Designing an antibody against mouse prolactin-inducible protein homolog

How does an antibody grip a surface that is partly oily and partly polar? This site on mouse prolactin-inducible protein homolog mixes tyrosine rings, small hydrophobic side chains, hydroxyls and positive charges across strands and loops. Covering it displaces water, so any polar group that gets buried needs a new partner. All structures here are predictions, and every outcome is computed from them rather than measured.

The target sequence is: QDDENVRKPLLIEIDVPSTAQENQEITVQVTVETQYRECMVIKAYLVSNEPMEGAFNYVQTRCLCNDHPIRFFWDIIITRTVTFATVIDIVREKNICPNDMAVVPITANRYYTYNTVRMN

The starting antibody Fv is: VH: QVQLVQSGAEVKKPGSSVKVSCKASGYSIIFHRTHWVRQAPGQGLEWMGEILTILKTIDYNQRFKGRVTITADESTSTAYMELSSLRSEDTAVYYCARGPGDDKNYPEIWGQGTLVTVSS VL: DIVMTQTPLSLSVTPGQPASISCRSSQSLLNGDGDNLLHWYLQKPGQSPQLLIYEASNRASGVPDRFSGSGSGTDFTLKISRVEAEDVGVYYCMQSLLVPFTFGQGTKLEIK

Folding the sequences together gives this model.
């Protein structure tokens, strides 16, 4: 049995192609789960130092509870090889979770990871 | 190979400013945290602050009361630390250090250090 | 600020013998993921610090397996199972849980 004393606030899975053709539209899919028993308000967004085109420059805010994962989607048009960060912030915000029942950890309240899509 | 090369030693008068550079090679500076740590002669290590450019986050040790400014220039792959209103107790070796290329945060790979001497 | 206290501050060891350095923090270094945000560095004479152990117990790349870290919460230990001449220097623990990040005072290791 693994270490049951460790509960991860966020488990993140990212599904994005590693390559794309010029002007191809690709979808970034991010699946987020929690092992916490409490809910959390999360904000998800993409960040890159290079210009990105498409439906990418918006923040998605959801209530994450341990009953099911949440999926986020962004569409990006590939005009060059791009590296971007996928960011999940755990935030204090009202009217997102039922009855405002949500926690914000003192630490470890921002998670991010990088992906690169290479243009062929 | 990953390398951080800092600017040369400087001698400064009290009340002036110093700007130390830290040129990164072998990696993209914007995807890694860059820390600044100083060491007075015969003394221990003191963390001054850090920057992560892609997420536009900068953290400072408030002990310096806003005398420290940390910046980075992606086009030259160079981080900077500027310390103003210098005092004799600011005489130290100043190090830059790169953090891991993920969401973990600690100095991992260090520059060679820059001696700054403040004397009247 | 989280205060990091190292003991001993100085250590003199016969080559081939073990050494142990303690680091105590003024508050728990466990983060929300259950990771201990405690790291160990070695600064050899005339050199920059180098990372030895990250997150209490993980050896950094290239660090010999005679170095090990243990502990959790507020009490942490760096052990060297068999001290060699190249291990001479000052050892620092550092916490990265809360800004400002803080180091212990250092432990100077010398060869007898």
């Amino acid at each position: 049995q693994d270490d049951e004393n460790v509960r991860k606030p966020l488990l993140i899975e990212i599904d994005v192609p590693s390559t794309a053709q010029e002007n191809q539209e690709i979808t970034v899919q991010v699946t987020v789960e929690t092992q916490y028993r409490e809910c959390m308000v999360i904000k998800a967004y993409l960040v890159s130092n290079e210009p990105m085109e498409g439906a990418f420059n918006y923040v998605q805010t959801r209530c994450l509870c341990n009953d099911h994962p949440i999926r986020f989607f962004w569409d990006i048009i590939i005009t060059r090889t791009v590296t971007f960060a996928t960011v999940i912030d755990i935030v204090r915000e009202k009217n997102i979770c039922p009855n405002d029942m949500a926690v914000v950890p003192i630490t470890a309240n921002r998670y991010y990871t990088y992906n690169t899509v290479r243009m062929n | 190979q990953v390398q951080l090369v800092q600017s040369g030693a400087e001698v400064k008068k009290p009340g002036s400013s110093v700007k130390v550079s830290c040129k990164a090679s072998g990696y993209s500076i914007i995807f890694h945290r860059t820390h600044w740590v100083r060491q007075a002669p015969g003394q221990g290590l003191e963390w001054m602050g850090e920057i992560l450019t892609i997420l536009k986050t900068i953290d400072y040790n408030q002990r310096f009361k806003g005398r420290v400014t940390i910046t980075a220039d992606e086009s030259t792959s160079t981080a900077y630390m500027e310390l103003s209103s210098l005092r004799s107790e600011d005489t130290a070796v100043y190090y830059c250090a790169r953090g891991p290329g993920d969401d973990k945060n600690y100095p991992e790979i260090w520059g060679q250090g820059t001696l700054v001497t403040v004397s009247s | 600020d989280i205060v990091m206290t190292q003991t001993p501050l100085s250590l003199s060891v016969t080559p081939g013998q073990p050494a142990s350095i303690s680091c105590r923090s003024s508050q728990s270094l466990l983060n929300g993921d259950g990771d201990n945000l405690l790291h160990w560095y070695l600064q050899k004479p005339g050199q920059s610090p180098q990372l030895l152990i990250y997150e209490a117990s993980n050896r950094a790349s290239g660090v010999p397996d005679r170095f090990s870290g243990s502990g959790s919460g507020t009490d942490f230990t760096l052990k060297i199972s068999r001290v060699e001449a190249e291990d001479v220097g000052v050892y620092y623990c550092m916490q990265s849980l809360l800004v400002p990040f803080t180091f212990g005072q250092g432990t100077k290791l010398e060869i007898k």

Numbering runs sequentially along each chain. At the start, heavy-chain F31 and I54 lie against target Y114, while heavy-chain R33, L52, L55, D102 and D103 gather around target Y112. Light-chain D33 meets target Y111, and light-chain L97 touches target T107. Each trial modifies the running best, initially this design.

1. What does D to E at heavy-chain position 102, in CDR-H3, do? Result: It scores below the running best and is dropped. The backbone hydrogen bond to target Y112 survives, and the longer residue adds a hydrogen bond to target T113 and packing against T113 and Y114. However, heavy-chain R33 loses its bond to target Y112, which may offset those gains.

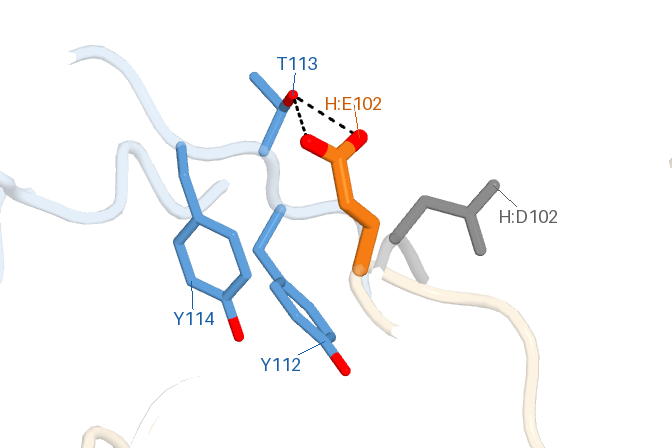
Heavy-chain D to E at position 102, with the old side chain gray, the new one orange, and target Y112, T113 and Y114 blue. Only one of the repeated predictions is pictured each time, with dashes for its possible hydrogen bonds; the discussion ignores those that don't recur across predictions.

2. What happens with heavy-chain F to M at position 31 and I to V at position 54, plus light-chain N to D at position 31 and D to L at position 33? Result: The combination scores far below the running best. No reliable pose emerges, so the new contacts are unknown. It removes an aromatic ring, trims another neighbour of target Y114 and replaces the polar partner of target Y111; any of these might matter.

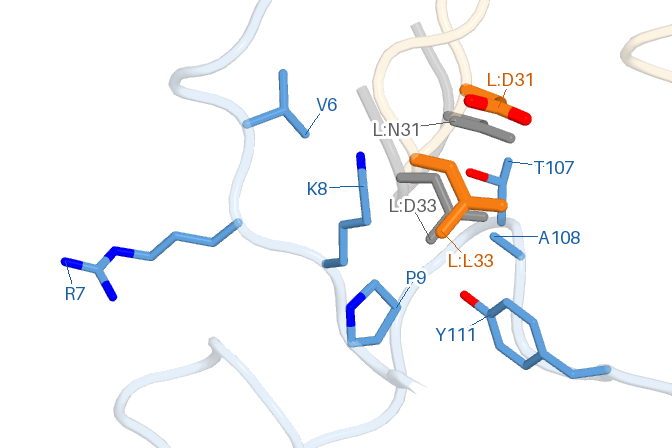
Light-chain D to L at position 33 and N to D at position 31, near target K8, T107 and Y111.

3. How does light-chain N to Y at position 31, in CDR-L1, fare? Result: It probably scores below the running best, so asparagine stays. Asparagine only grazes target T107, whereas tyrosine covers target V6, R7, K8 and A108. Heavy-chain F31 and H32 gain contacts, but heavy-chain L55 and D103 and light-chain L97 lose some, suggesting that the ring shifts the whole fit.

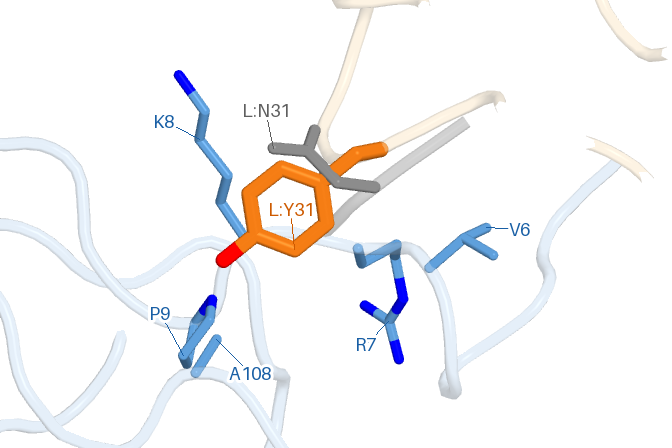
Light-chain N to Y at position 31, with the old binder laid onto the new pose, beside target V6, R7, K8 and A108.

4. What follows from heavy-chain F to H at position 31, I to F at position 54 and D to M at position 102, with light-chain D to A at position 33? Result: This scores far below the running best. The antibody cannot be placed with confidence. Partners of target Y111, Y112 and Y114 all change together, so no single substitution can be blamed.

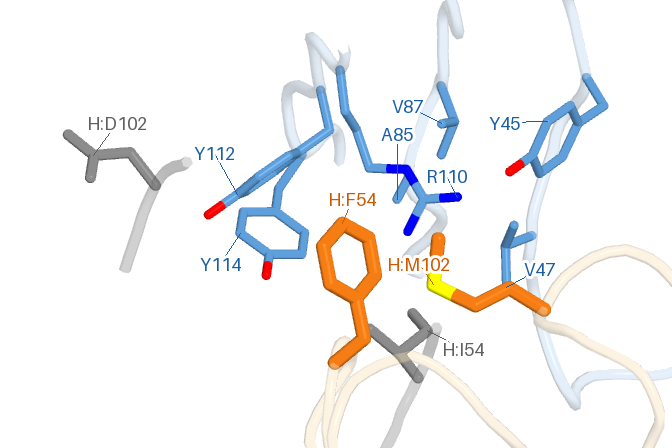
Heavy-chain I to F at position 54 and D to M at position 102, near target V47, Y112 and Y114.

5. What about heavy-chain I to V at position 30, T to E at position 57 and D to S at position 103, with light-chain G to D at position 32? Result: The design scores far above the running best, and all four substitutions carry forward. In CDR-H2, heavy-chain E57 forms a salt bridge with target R110, which threonine hardly reaches. Where glycine offers little contact, light-chain D32 rests against target P105 and T107 and hydrogen-bonds to T107 and the backbone of I106 and T107. A short carboxylate is well suited to accepting bonds from a loop's amides and hydroxyls. Heavy-chain S103 keeps the packing against target Y112 and adds a bond to its backbone, while heavy-chain V30 still touches target N49. The new polar pairings plausibly explain the gain, though none is isolated.

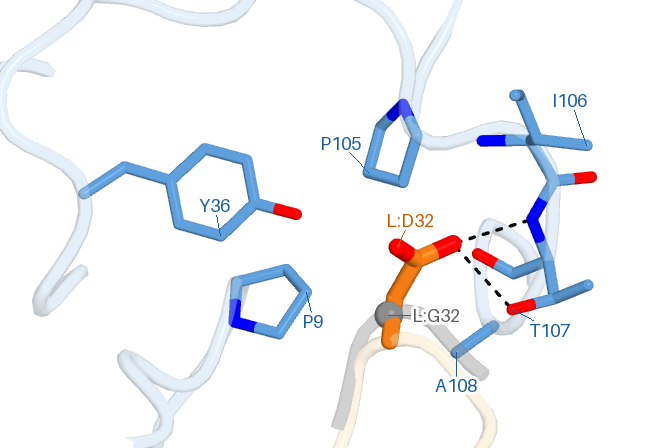
Light-chain G to D at position 32, beside target P105, I106, T107 and A108.

6. Where does heavy-chain R to Q at position 33, in CDR-H1, land? Result: It scores above the running best and takes its place. Both residues hydrogen-bond to target Y112, so that contact needs no positive charge. Heavy-chain F31 spreads onto target F84 and A85, and heavy-chain H32 bonds to target Y114, while other contacts with target Y114 and V47 disappear. A smaller, neutral side chain may be easier to bury, but the contacts do not settle the cause.

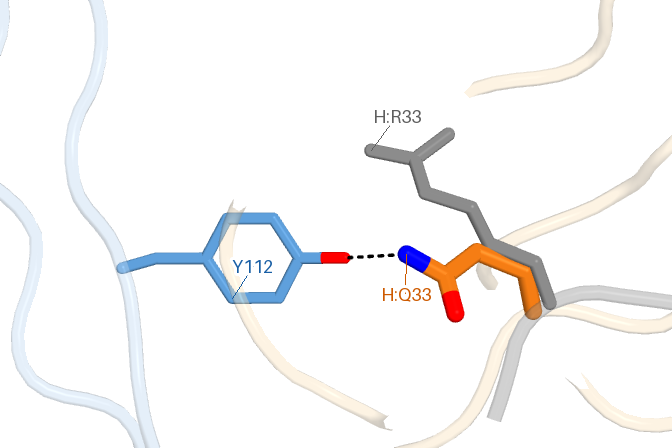
Heavy-chain R to Q at position 33, beside target Y112.

7. What comes of heavy-chain F to Y at position 31 and P to L at position 107, with light-chain D to N at position 33? Result: Together they score far below the running best. No dependable pose is predicted. Beforehand, heavy-chain F31 nestles among target N49, T83, F84, A85 and Y114, and light-chain D33 meets target K8, P9 and A108. Heavy-chain P107 has no consistent target contact, but its rigid ring may help shape CDR-H3.

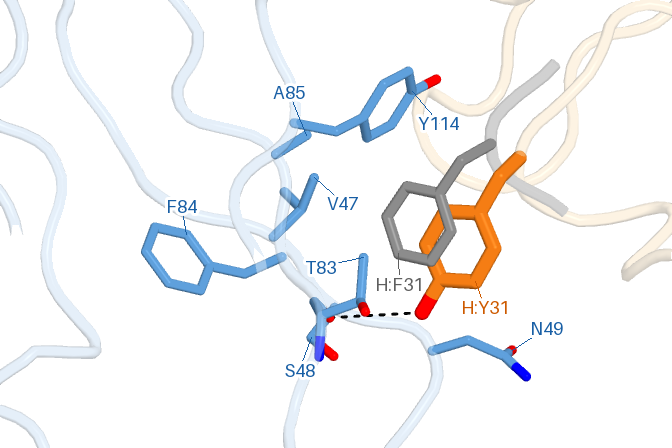
Heavy-chain F to Y at position 31, near target N49, T83, F84, A85 and Y114.

8. How do heavy-chain G to I at position 101 and light-chain D to Q at positions 32 and 33 perform? Result: They score far below the running best. Heavy-chain I101 turns glycine's slight contact into packing against target Y114. Light-chain Q33 trades target P9 and A108 for L10 and Y111. Light-chain Q32 bonds to target Y111 and the T107 backbone, but loses aspartate's other bonds to I106 and T107. Thinning that network is a plausible cost, though it is not tested alone.

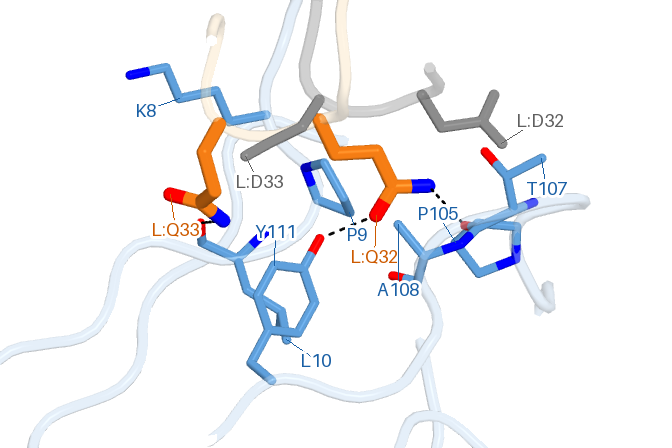
Light-chain D to Q at positions 32 and 33, beside target K8, L10, T107 and Y111.

9. What if heavy-chain F to Y at position 31 and G to F at position 101 join light-chain D to N at position 33 and L to N at position 37? Result: This variant scores below the running best. Heavy-chain Y31 bonds to target E50 but leaves N49, F84 and A85, and heavy-chain F101 leans on target Y114. Light-chain N33 loses target P9, while light-chain position 37 makes no lasting contact either way. A pose survives despite the substitutions shared with trial 7, hinting that the proline matters there, although the other differences prevent a firm conclusion.

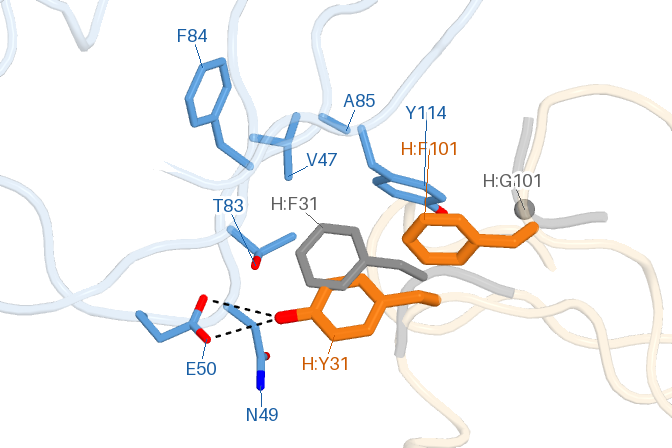
Heavy-chain F to Y at position 31 and G to F at position 101, near target E50, T83 and Y114.

10. What is the effect of heavy-chain F to W at position 31 and I to Y at position 54, with light-chain N to L at position 31? Result: The set scores far below the running best. Its placement on the target is uncertain. Heavy-chain F31 and I54 both touch target N49, so enlarging both may crowd that patch. Light-chain N31 only skims target T107 and A108, but its replacement could also contribute.

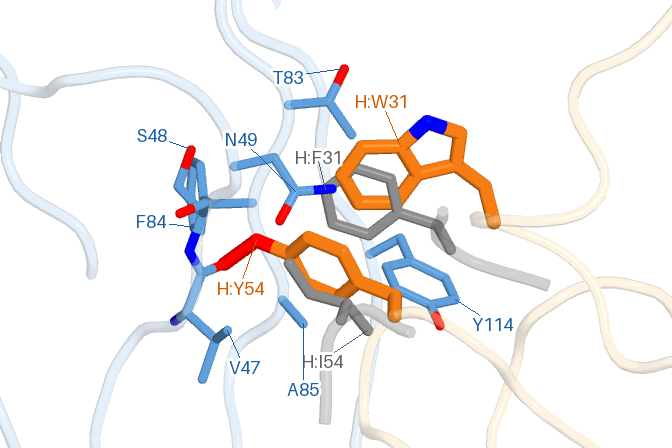
Heavy-chain I to Y at position 54 and F to W at position 31, near target V47, N49 and Y114.

11. How about heavy-chain S to N at position 28, T to P at position 53 and D to E at position 102? Result: Scoring above the running best, all three are kept. Where heavy-chain D102 touches only target T113, E102 also lies against target Y114 and bonds to its backbone. Heavy-chain N28 just brushes target N49, and heavy-chain P53, without a stable target contact, may stiffen CDR-H2. Heavy-chain F31 regains its backbone bond to target Y114 and heavy-chain I54 its packing there, while heavy-chain H32 lets go. Glutamate's different fate in trial 1 suggests that its surroundings matter.

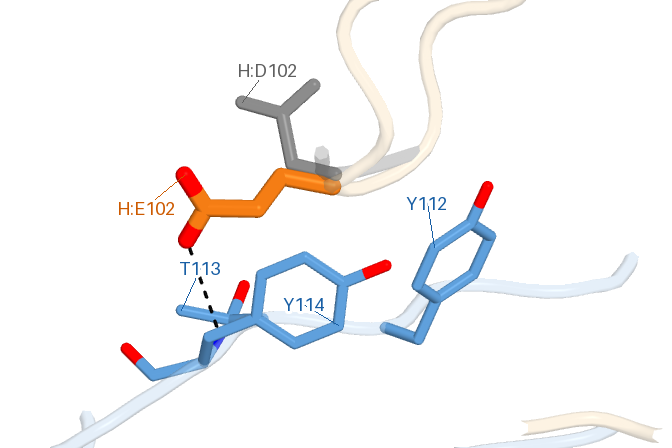
Heavy-chain D to E at position 102, beside target Y112, T113 and Y114.

12. What does light-chain L to Q at position 98, in CDR-L3, bring? Result: It scores about level with the running best and is not adopted. Neither residue steadily engages the target, which may explain the indifference. Light-chain D33 picks up target P9, while light-chain L97 loses target T107.

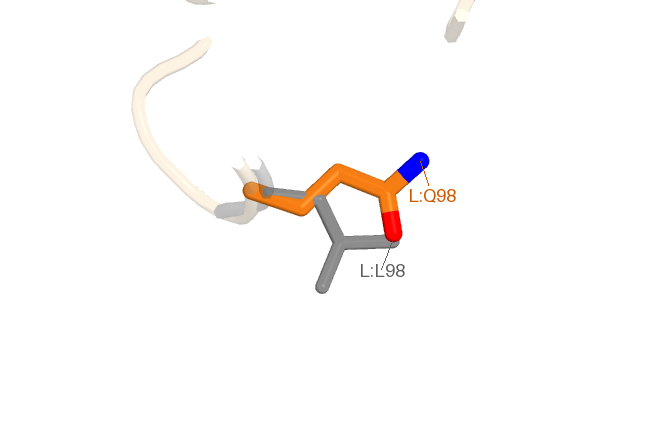
Light-chain L to Q at position 98, with no target residue close enough to draw.

13. What happens with heavy-chain E to D at position 102 alone? Result: Aspartate probably scores below the running best, so glutamate stays. The shorter residue keeps the local contacts and even adds a bond to target T113. Any cost may lie elsewhere: heavy-chain F31 loses its backbone bond to target Y114 and heavy-chain I54 its packing there, although heavy-chain H32 regains contact.

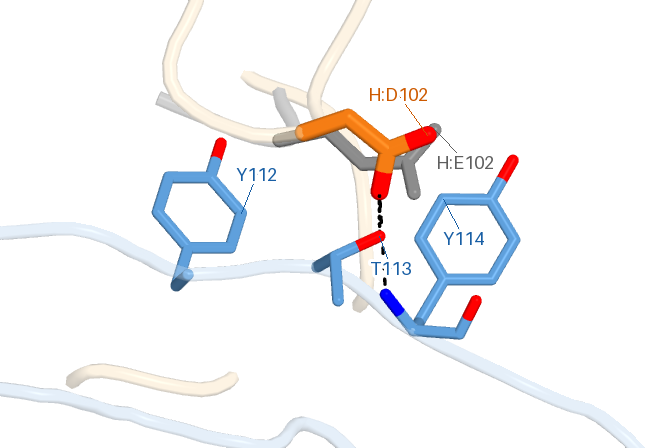
Heavy-chain E to D at position 102, beside target Y112, T113 and Y114.

14. Where do heavy-chain I to H at position 54 and S to L at position 103, with light-chain N to Q at position 31 and D to Y at position 32, lead? Result: The design scores far below the running best. No trustworthy pose is available. Heavy-chain S103 and light-chain D32 both bond to target backbone, where bulky replacements may fit poorly. Histidine also changes the shape and polarity offered to target V47, S48, N49 and Y114.

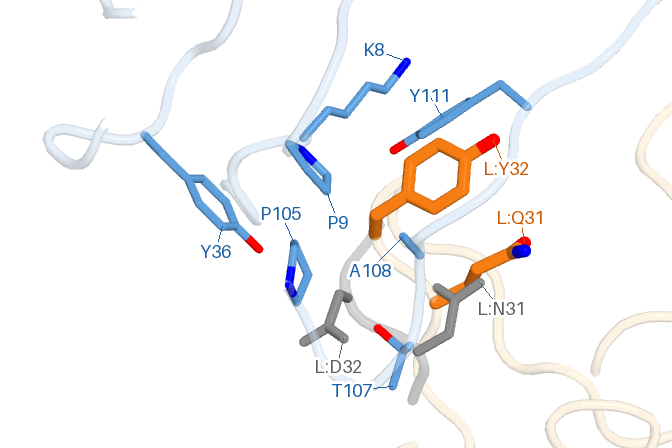
Light-chain D to Y at position 32 and N to Q at position 31, near target P105, T107 and A108.

15. What do heavy-chain V to I at position 30, Q to E at position 33 and S to N at position 103 yield? Result: They score below the running best. The first two preserve their contacts with target N49 and Y112, respectively. Heavy-chain N103 adds packing against target Y111 and Y112 and still bonds to the Y112 backbone, but serine's backbone-to-backbone bond is gone. That loss, the added charge, or the contacts that heavy-chain F31 and I54 give up at target Y114 could be responsible.

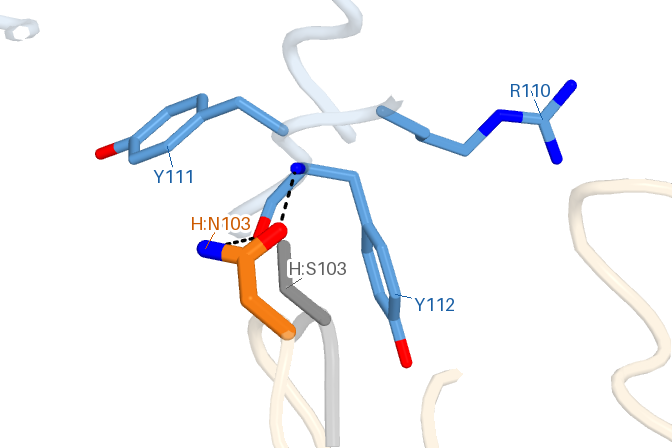
Heavy-chain S to N at position 103, beside target R110, Y111 and Y112.

The overall best comes from trial 11, includes the substitutions of trials 5 and 6, and scores far above the start, with a confidently predicted interface.

Its sequence is: VH: QVQLVQSGAEVKKPGSSVKVSCKASGYNIVFHQTHWVRQAPGQGLEWMGEILPILKEIDYNQRFKGRVTITADESTSTAYMELSSLRSEDTAVYYCARGPGESKNYPEIWGQGTLVTVSS VL: DIVMTQTPLSLSVTPGQPASISCRSSQSLLNDDGDNLLHWYLQKPGQSPQLLIYEASNRASGVPDRFSGSGSGTDFTLKISRVEAEDVGVYYCMQSLLVPFTFGQGTKLEIK

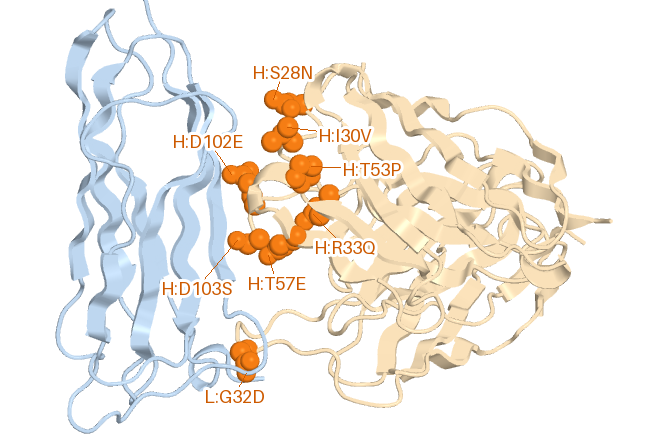
The final complex, with the target pale blue, the binder pale orange and the side chains that differ from the start as orange spheres.

So what does this target want? The predictions favor hydrophobic packing around target Y112 and Y114, supplied by phenylalanine at heavy-chain position 31 and aliphatic side chains at heavy-chain positions 52, 54 and 55. Along the same strand, they favor polar partners: neutral heavy-chain Q33 and small S103 for target Y112 and, in this setting, probably heavy-chain E102 for the target Y114 backbone. They also favor well-placed acids, with heavy-chain E57 facing target R110, light-chain D32 holding the target loop at I106 and T107, and light-chain D33 meeting target K8 and Y111.

The predictions discourage replacing heavy-chain F31 or I54, or putting larger residues in place of heavy-chain G101, heavy-chain S103 or light-chain D32, although that evidence comes only from combined substitutions. They also caution against adding contacts in one spot at the expense of those already made elsewhere.